# Mutating a minibinder against holo-[acyl-carrier-protein] synthase

The starting design is a 91-residue helical minibinder that lies across a sheet of holo-[acyl-carrier-protein] synthase from Betaproteobacteria, with its N-terminal segment reaching onto the neighbouring helices. Every structure and outcome here is a computational prediction, and none comes from an assay.

Target sequence: MAIYGIGTDIIQVSRVAAVMERTNGRFAPRVLGPDELAVYEARKARSEVRGLAYLCTRFSAKEAFSKAIGLGMRMPMTWRAMQTLNEPGGRPVIVASGELAQWLDERGITARVSITDEHDYAVSFVVAEVKDAVNG

Starting design: SVYSPSDFLFDVDSDDEDDNVFEEAMRRFLAAASAYARAIANGEDPKKATAKFKRDARKAYNSALKKLKTKEAKRILLKALKKVIDLILNR

Predicted starting complex, target first:
Amino acid sequence: MAIYGIGTDIIQVSRVAAVMERTNGRFAPRVLGPDELAVYEARKARSEVRGLAYLCTRFSAKEAFSKAIGLGMRMPMTWRAMQTLNEPGGRPVIVASGELAQWLDERGITARVSITDEHDYAVSFVVAEVKDAVNG
Amino acid sequence: SVYSPSDFLFDVDSDDEDDNVFEEAMRRFLAAASAYARAIANGEDPKKATAKFKRDARKAYNSALKKLKTKEAKRILLKALKKVIDLILNR
């Protein structure tokens, strides 16, 4: 197991709130994948603060992930193709879809994510690992 | 251009002094993690590599802590330090 790349991102919650206001809420469905969006809507229904916090953590995770795999926003990396979901028990896990999932599988890349937040910030770290880098 | 949410946020208060200090700390955490990964890949002593990683990460944390202005930034920095250590070492 070798580290392929590492990425991090920090987001101010107030900046995301401003973007949500400016876009009339359209920022969230542009960024979140379908499973993330469902969780976002459920949290928002209980509390605007909880919804916003969730959005910030998932956005920061996508930024950190894009850096860790070395693509930035070049294809096949898209916002909605990379989701951070929770396992039973609450552990965050990265789920890739479509061409992004295939791109990762072809390279033997798996990624792990760590998320933390406070009232004003969300921070994510992503480690991308490759199982067998020896065979060219 | 690429639709990064960071691109949407660029126009608002991007020059916050705590943000710059925090960004530098995060960069140093990643540098320490990358050095750890190279040490392990090169077959160096895992205990020594772990100790150096923790030392370098804590040094970056202490340096940033002295410069941060708000309690919230200080709290999130400590959480970030713990999270990166756990993530890299699989604790």

Binder helices 2 and 4 cover the sheet, gathering Met26, Phe29, Ala80, Val84 and Leu87 around target Phe125. Binder Arg75 and Lys79 form salt bridges with target Glu118, while helix 1 rests against target Val19, Phe27, Phe59 and Trp79.

Each candidate carries one mutation and is compared with the parent sequence, the best design up to that point.

## D18Y

Binder Asp18, in helix 2, only grazes target Tyr121. With tyrosine here, the candidate ranks lower. The new ring lies against Tyr121, but binder Asp19 loses its hydrogen bond and packing with target Gln12, which may cost more than the ring adds.

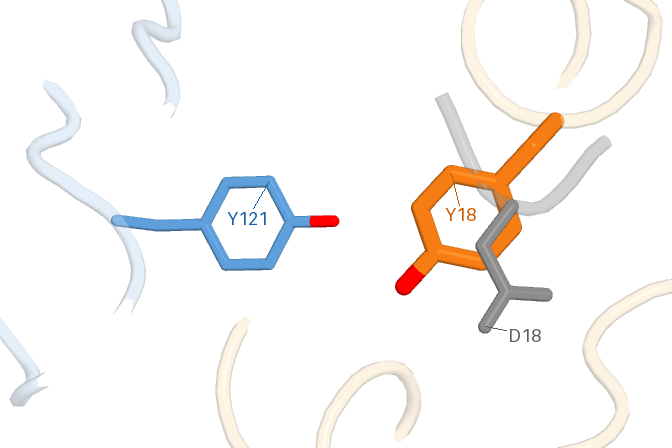
D18Y is shown beside target Tyr121, with the old side chain gray, the new one orange and target residues blue. The close-ups each come from a single predicted structure, whose polar contacts are dashed; the text counts only contacts that most of the models share.

## E72V

In helix 4, binder Glu72 hydrogen-bonds to the backbone of target His119 and Asp120, despite lying near the negative charges of target Glu118 and Asp120. Changing it to valine is expected to hurt. Val72 touches only target Tyr121. Valine removes the charge repulsion, but its short, nonpolar side chain probably gives up too much contact with the loop.

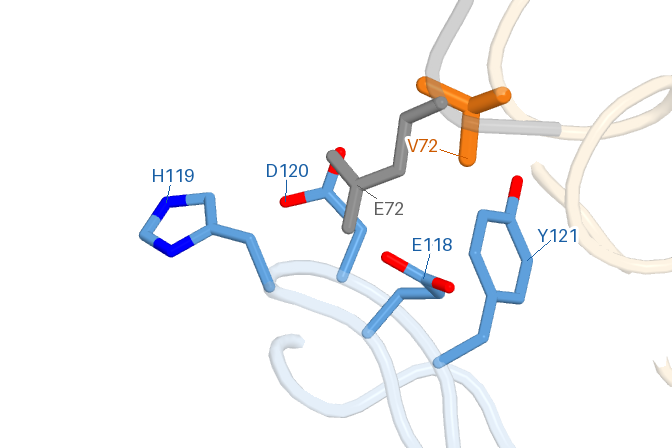
E72V appears with target Glu118, His119, Asp120 and Tyr121.

## I88E

Binder Ile88, in helix 4, lightly contacts target Ile3, Ile6 and Val127. The glutamate candidate is expected to be a much weaker binder. It cannot be placed reliably on the target, so its contacts are unknown. One plausible cause is the cost of pulling a carboxylate out of water beside nonpolar side chains.

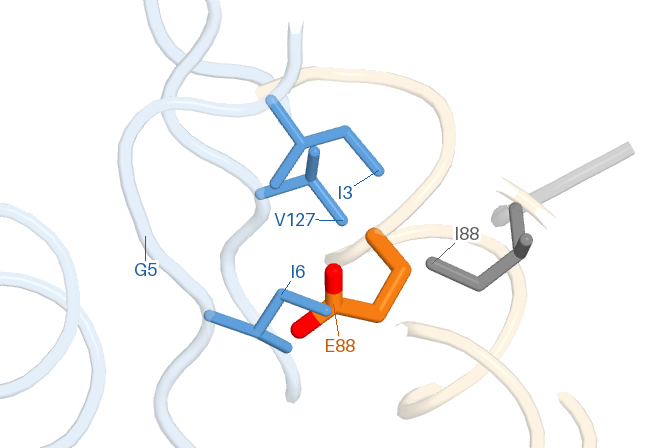
I88E is laid onto the parent's pose near target Ile3, Gly5, Ile6 and Val127.

## N90W

Binder Asn90, in the C-terminal tail, hydrogen-bonds to target Arg112. Tryptophan in its place ranks lower. The indole finds no lasting partner, and binder Arg91 now lies against target Arg112. Trading a hydrogen bond for two adjacent positive charges could explain the decline.

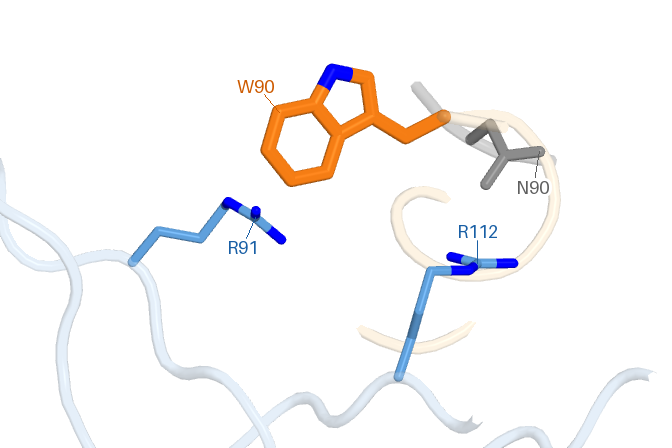
N90W is drawn with the target's Arg91 and Arg112.

## E23K

Binder Glu23 sits in helix 2 without any consistent target contact. Reversing its charge is expected to help, and this candidate becomes the parent sequence. Lys23 merely brushes target Ile10. Elsewhere, binder Ile88 settles against target Val127, and binder Asp19 loses its hydrogen bond to target Gln12. These contacts hardly explain the gain, though lysine may ease repulsion within a very acidic stretch of the binder.

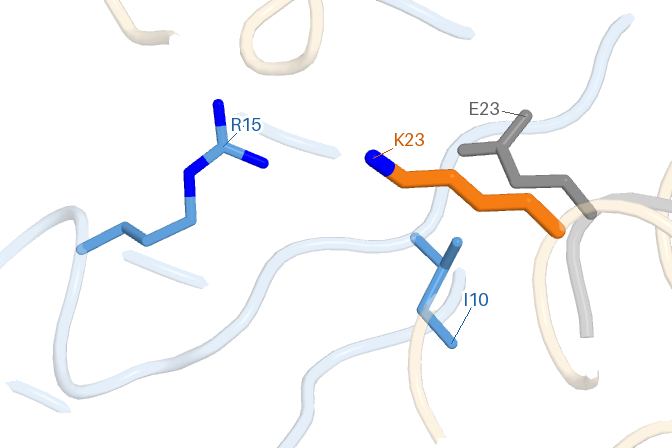
E23K is shown near target Ile10 and Arg15.

## E72M

In the current parent, binder Glu72 makes only a glancing contact with target Asp120. Methionine leaves the ranking about level and is not kept. Met72 lies along target Glu118 and His119, perhaps preserving loop contact that valine cannot, although the two mutations are made in different parents.

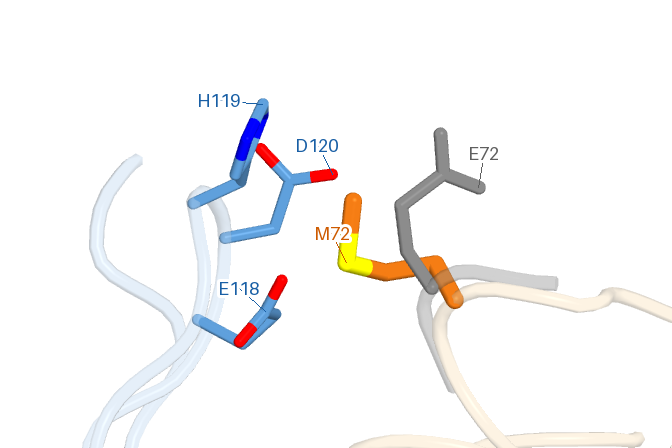
E72M appears beside target Glu118, His119 and Asp120.

## P5W

Binder Pro5, in helix 1, rests on target Phe59. With tryptophan, the candidate is expected to be a stronger binder, so P5W joins E23K in the parent sequence. Trp5 meets target Trp79, and binder Phe10 gains contacts with target Ile11 and Arg15. The benefit may come from the broad aromatic surface, from a resettling of the N-terminal segment, or both.

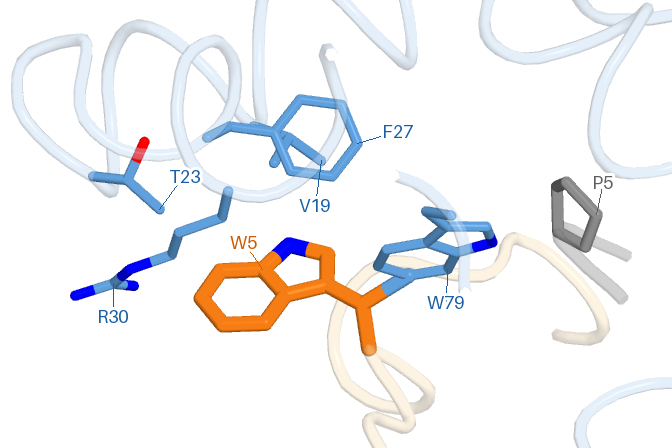
P5W is shown with the old binder laid onto the new pose, near target Val19, Phe27 and Trp79.

## L30F

Binder Leu30 extends from helix 2 to target Ile6. Phenylalanine here ranks far lower. The ring still touches Ile6, but binder Met26 leaves target Ile10 and binder Ile88 leaves target Ile6. A new hydrogen bond from binder Arg91 to the backbone of target Met1 does not make up for the change. The bulkier ring probably keeps the helices from seating closely.

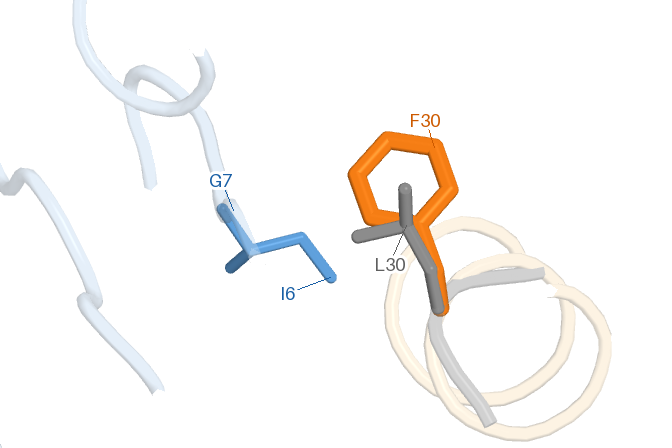
L30F is drawn against target Ile6 and Gly7.

## F22L

Binder Phe22, also in helix 2, contacts target Ile10 and Tyr121. Leucine is expected to help greatly, and it is carried into the parent sequence. Leu22 keeps both partners, while binder Leu30, Glu72 and Arg75 gain packing with target Gly7, Tyr121 and Glu118, respectively. The smaller side chain seems to let both helices fit the sheet better.

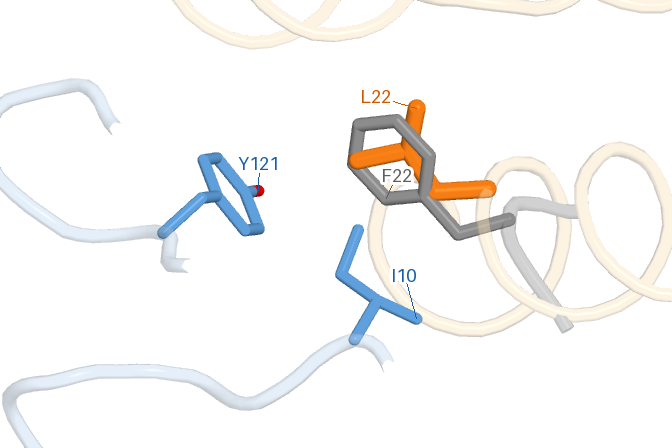
F22L appears with target Ile10 and Tyr121.

## L87Y

Binder Leu87, in helix 4, lies over target Arg112, Ser114, Phe125, Val126 and Val127, with a backbone hydrogen bond to Arg112. Tyrosine is expected to hurt badly. Tyr87 keeps most of that packing and hydrogen-bonds to the backbone of target Val113, but the Arg112 bond and some distant N-terminal contacts disappear. Making room for the ring may shift the whole binder.

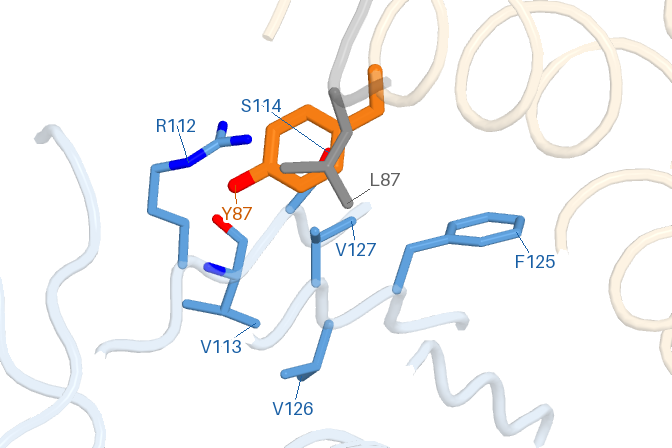
L87Y is shown among target Arg112, Val113, Ser114, Phe125 and Val127.

## W5Y

Binder Trp5 now nestles among target Glu63, Ser66, Met73, Met77 and Trp79. The tyrosine candidate ranks about the same, so tryptophan stays. Tyr5 retains Met73 and Trp79, suggesting that a smaller aromatic ring can supply the packing that matters.

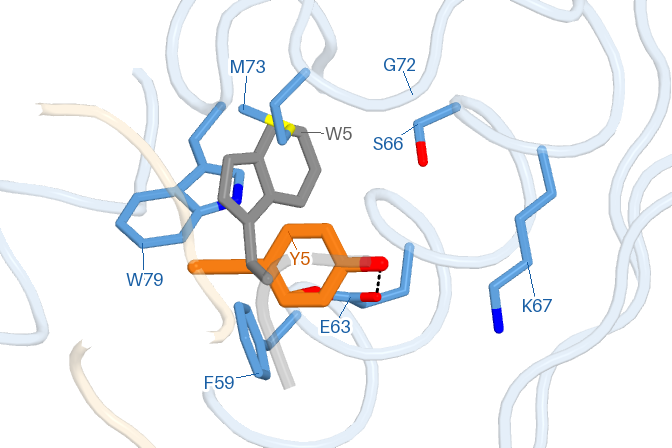
W5Y appears with target residues including Glu63, Ser66, Met73 and Trp79.

## F10L

From a loop, binder Phe10 reaches target Ile11, Arg15, Val16, Val19 and Phe59. Leucine is expected to make little difference and is not adopted. Leu10 holds none of these contacts steadily, so the ring may contribute less than its many neighbours suggest.

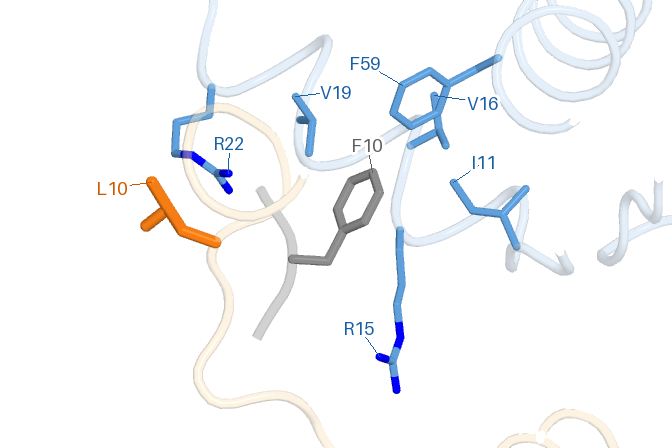
F10L is drawn near target Ile11, Arg15, Val16, Val19 and Phe59.

## D18L

Binder Asp18 still only skims target Tyr121. Substituting leucine gives a candidate expected to be a weaker binder. Leu18 leans on Tyr121, while binder Asp16 and Asp19 lose interactions with target Gln12. As with tyrosine, a larger, less polar residue appears to gain packing at the expense of nearby polar contacts.

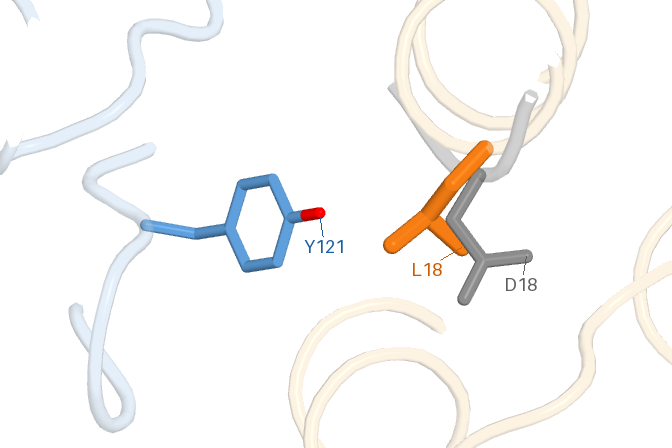
D18L is shown beside target Tyr121.

## V2T

Binder Val2, in the N-terminal loop, touches target Lys67 and Gly70. Threonine, similar in shape but polar, ranks roughly level, and the parent sequence stands. Thr2 just reaches target Met73, and binder Trp5 loses its contacts with target Glu63 and Met73. This end of the binder may have several comparable arrangements.

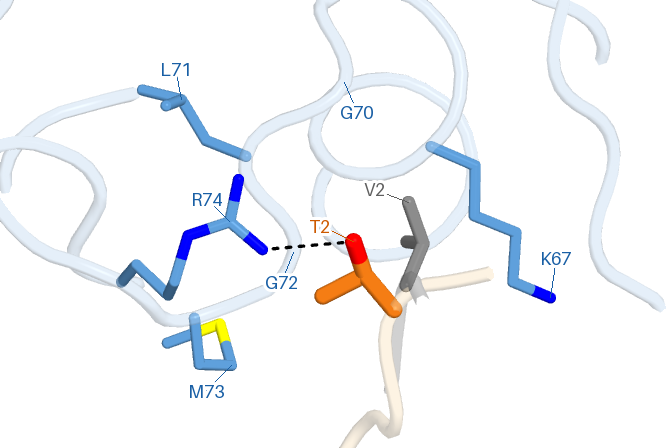
V2T appears near target Lys67, Gly70 and Met73.

## S4F

Binder Ser4, just before helix 1, hydrogen-bonds to target Glu63. Phenylalanine is expected to be about neutral and is not retained. Phe4 has no persistent partner, and binder Val2 moves from target Lys67 and Gly70 to Trp79. The serine's hydrogen bond therefore looks dispensable.

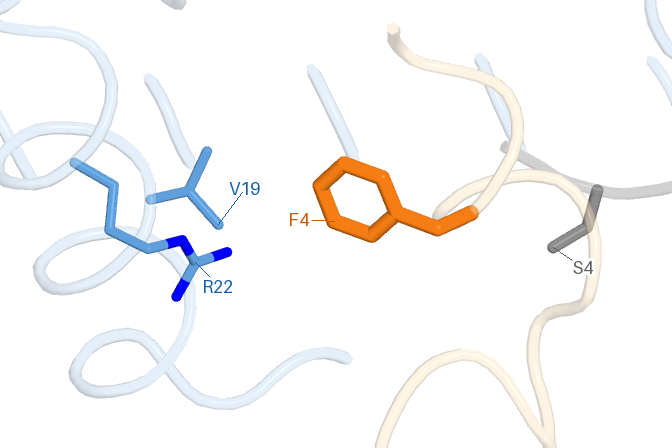
S4F is shown with the old binder laid onto the new pose, near target Val19 and Arg22.

## D13G

Binder Asp13, in the loop before helix 2, has marginal contact with target Arg15. With glycine, the ranking hardly moves and the parent is unchanged. Gly13 makes no sustained contact, which suggests that the aspartate contributes little despite the opposite charge nearby.

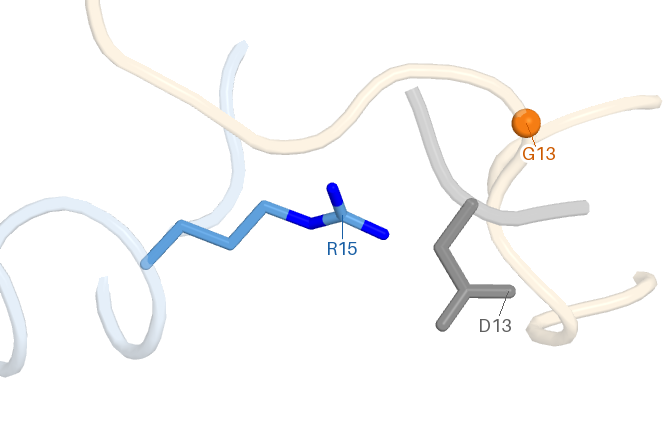
D13G is drawn beside target Arg15.

## L87A

Binder Leu87 spans the target strands that carry Arg112 and Phe125. Trimming it to alanine is expected neither to help nor to hurt appreciably, and leucine remains. Ala87 scarcely reaches target Ser114 and Val127, while binder Met26 gains packing with target Thr8 and Val123, possibly in compensation. Taken with L87Y, this suggests that the site tolerates lost volume better than added bulk.

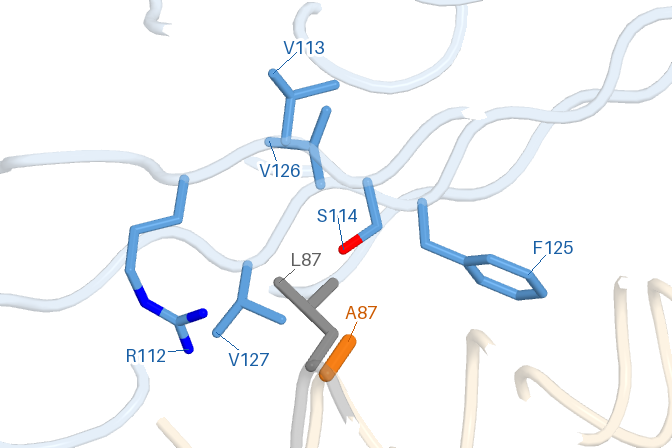
L87A appears with target Arg112, Ser114, Phe125 and Val127.

## The best design: P5W/F22L/E23K

Final sequence: SVYSWSDFLFDVDSDDEDDNVLKEAMRRFLAAASAYARAIANGEDPKKATAKFKRDARKAYNSALKKLKTKEAKRILLKALKKVIDLILNR

This design ranks far higher than the start, and its interface is predicted with confidence.

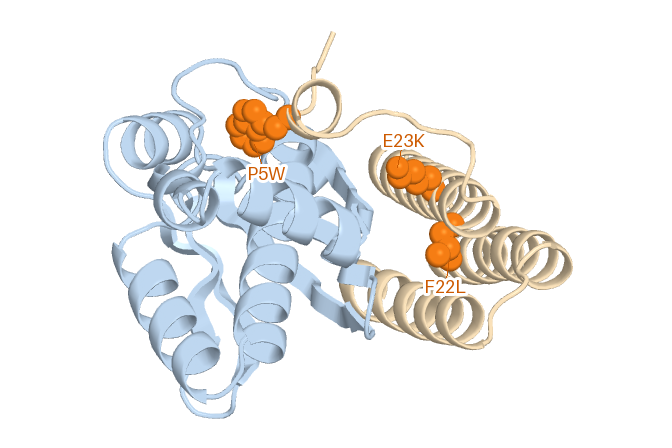
The whole complex shows the target in pale blue, the binder in pale orange and the P5W/F22L/E23K side chains as orange spheres.

## What the target wants from a binder

The predictions favor a closely fitted nonpolar face over the target's sheet. Binder Met26, Phe29, Ala80 and Val84 surround target Phe125, binder Ile76 covers target Tyr121 and Val123, and binder Arg75 and Lys79 pair with target Glu118. These roles rest on the modelled structure alone, since no candidate varies them. Among the varied positions, leucine is strongly preferred to phenylalanine at both 22 and 30, position 87 accepts leucine or alanine, and position 88 favors its nonpolar isoleucine.

Around that core, the predictions favor an aromatic residue at binder position 5, against target Met73 and Trp79, and lysine over glutamate at 23. They also favor keeping Asp18 and Asn90, with a long side chain such as glutamate or methionine at 72. Binder positions 2, 4, 10 and 13 each tolerate the one mutation tried.

The changes predicted to cost most are aromatic bulk at 30 or 87 and a negative charge at 88, followed by large hydrophobic residues at 18 or 90 and valine at 72. On this target, a side chain that lets its neighbours seat well appears to be worth more than one that only adds contacts of its own.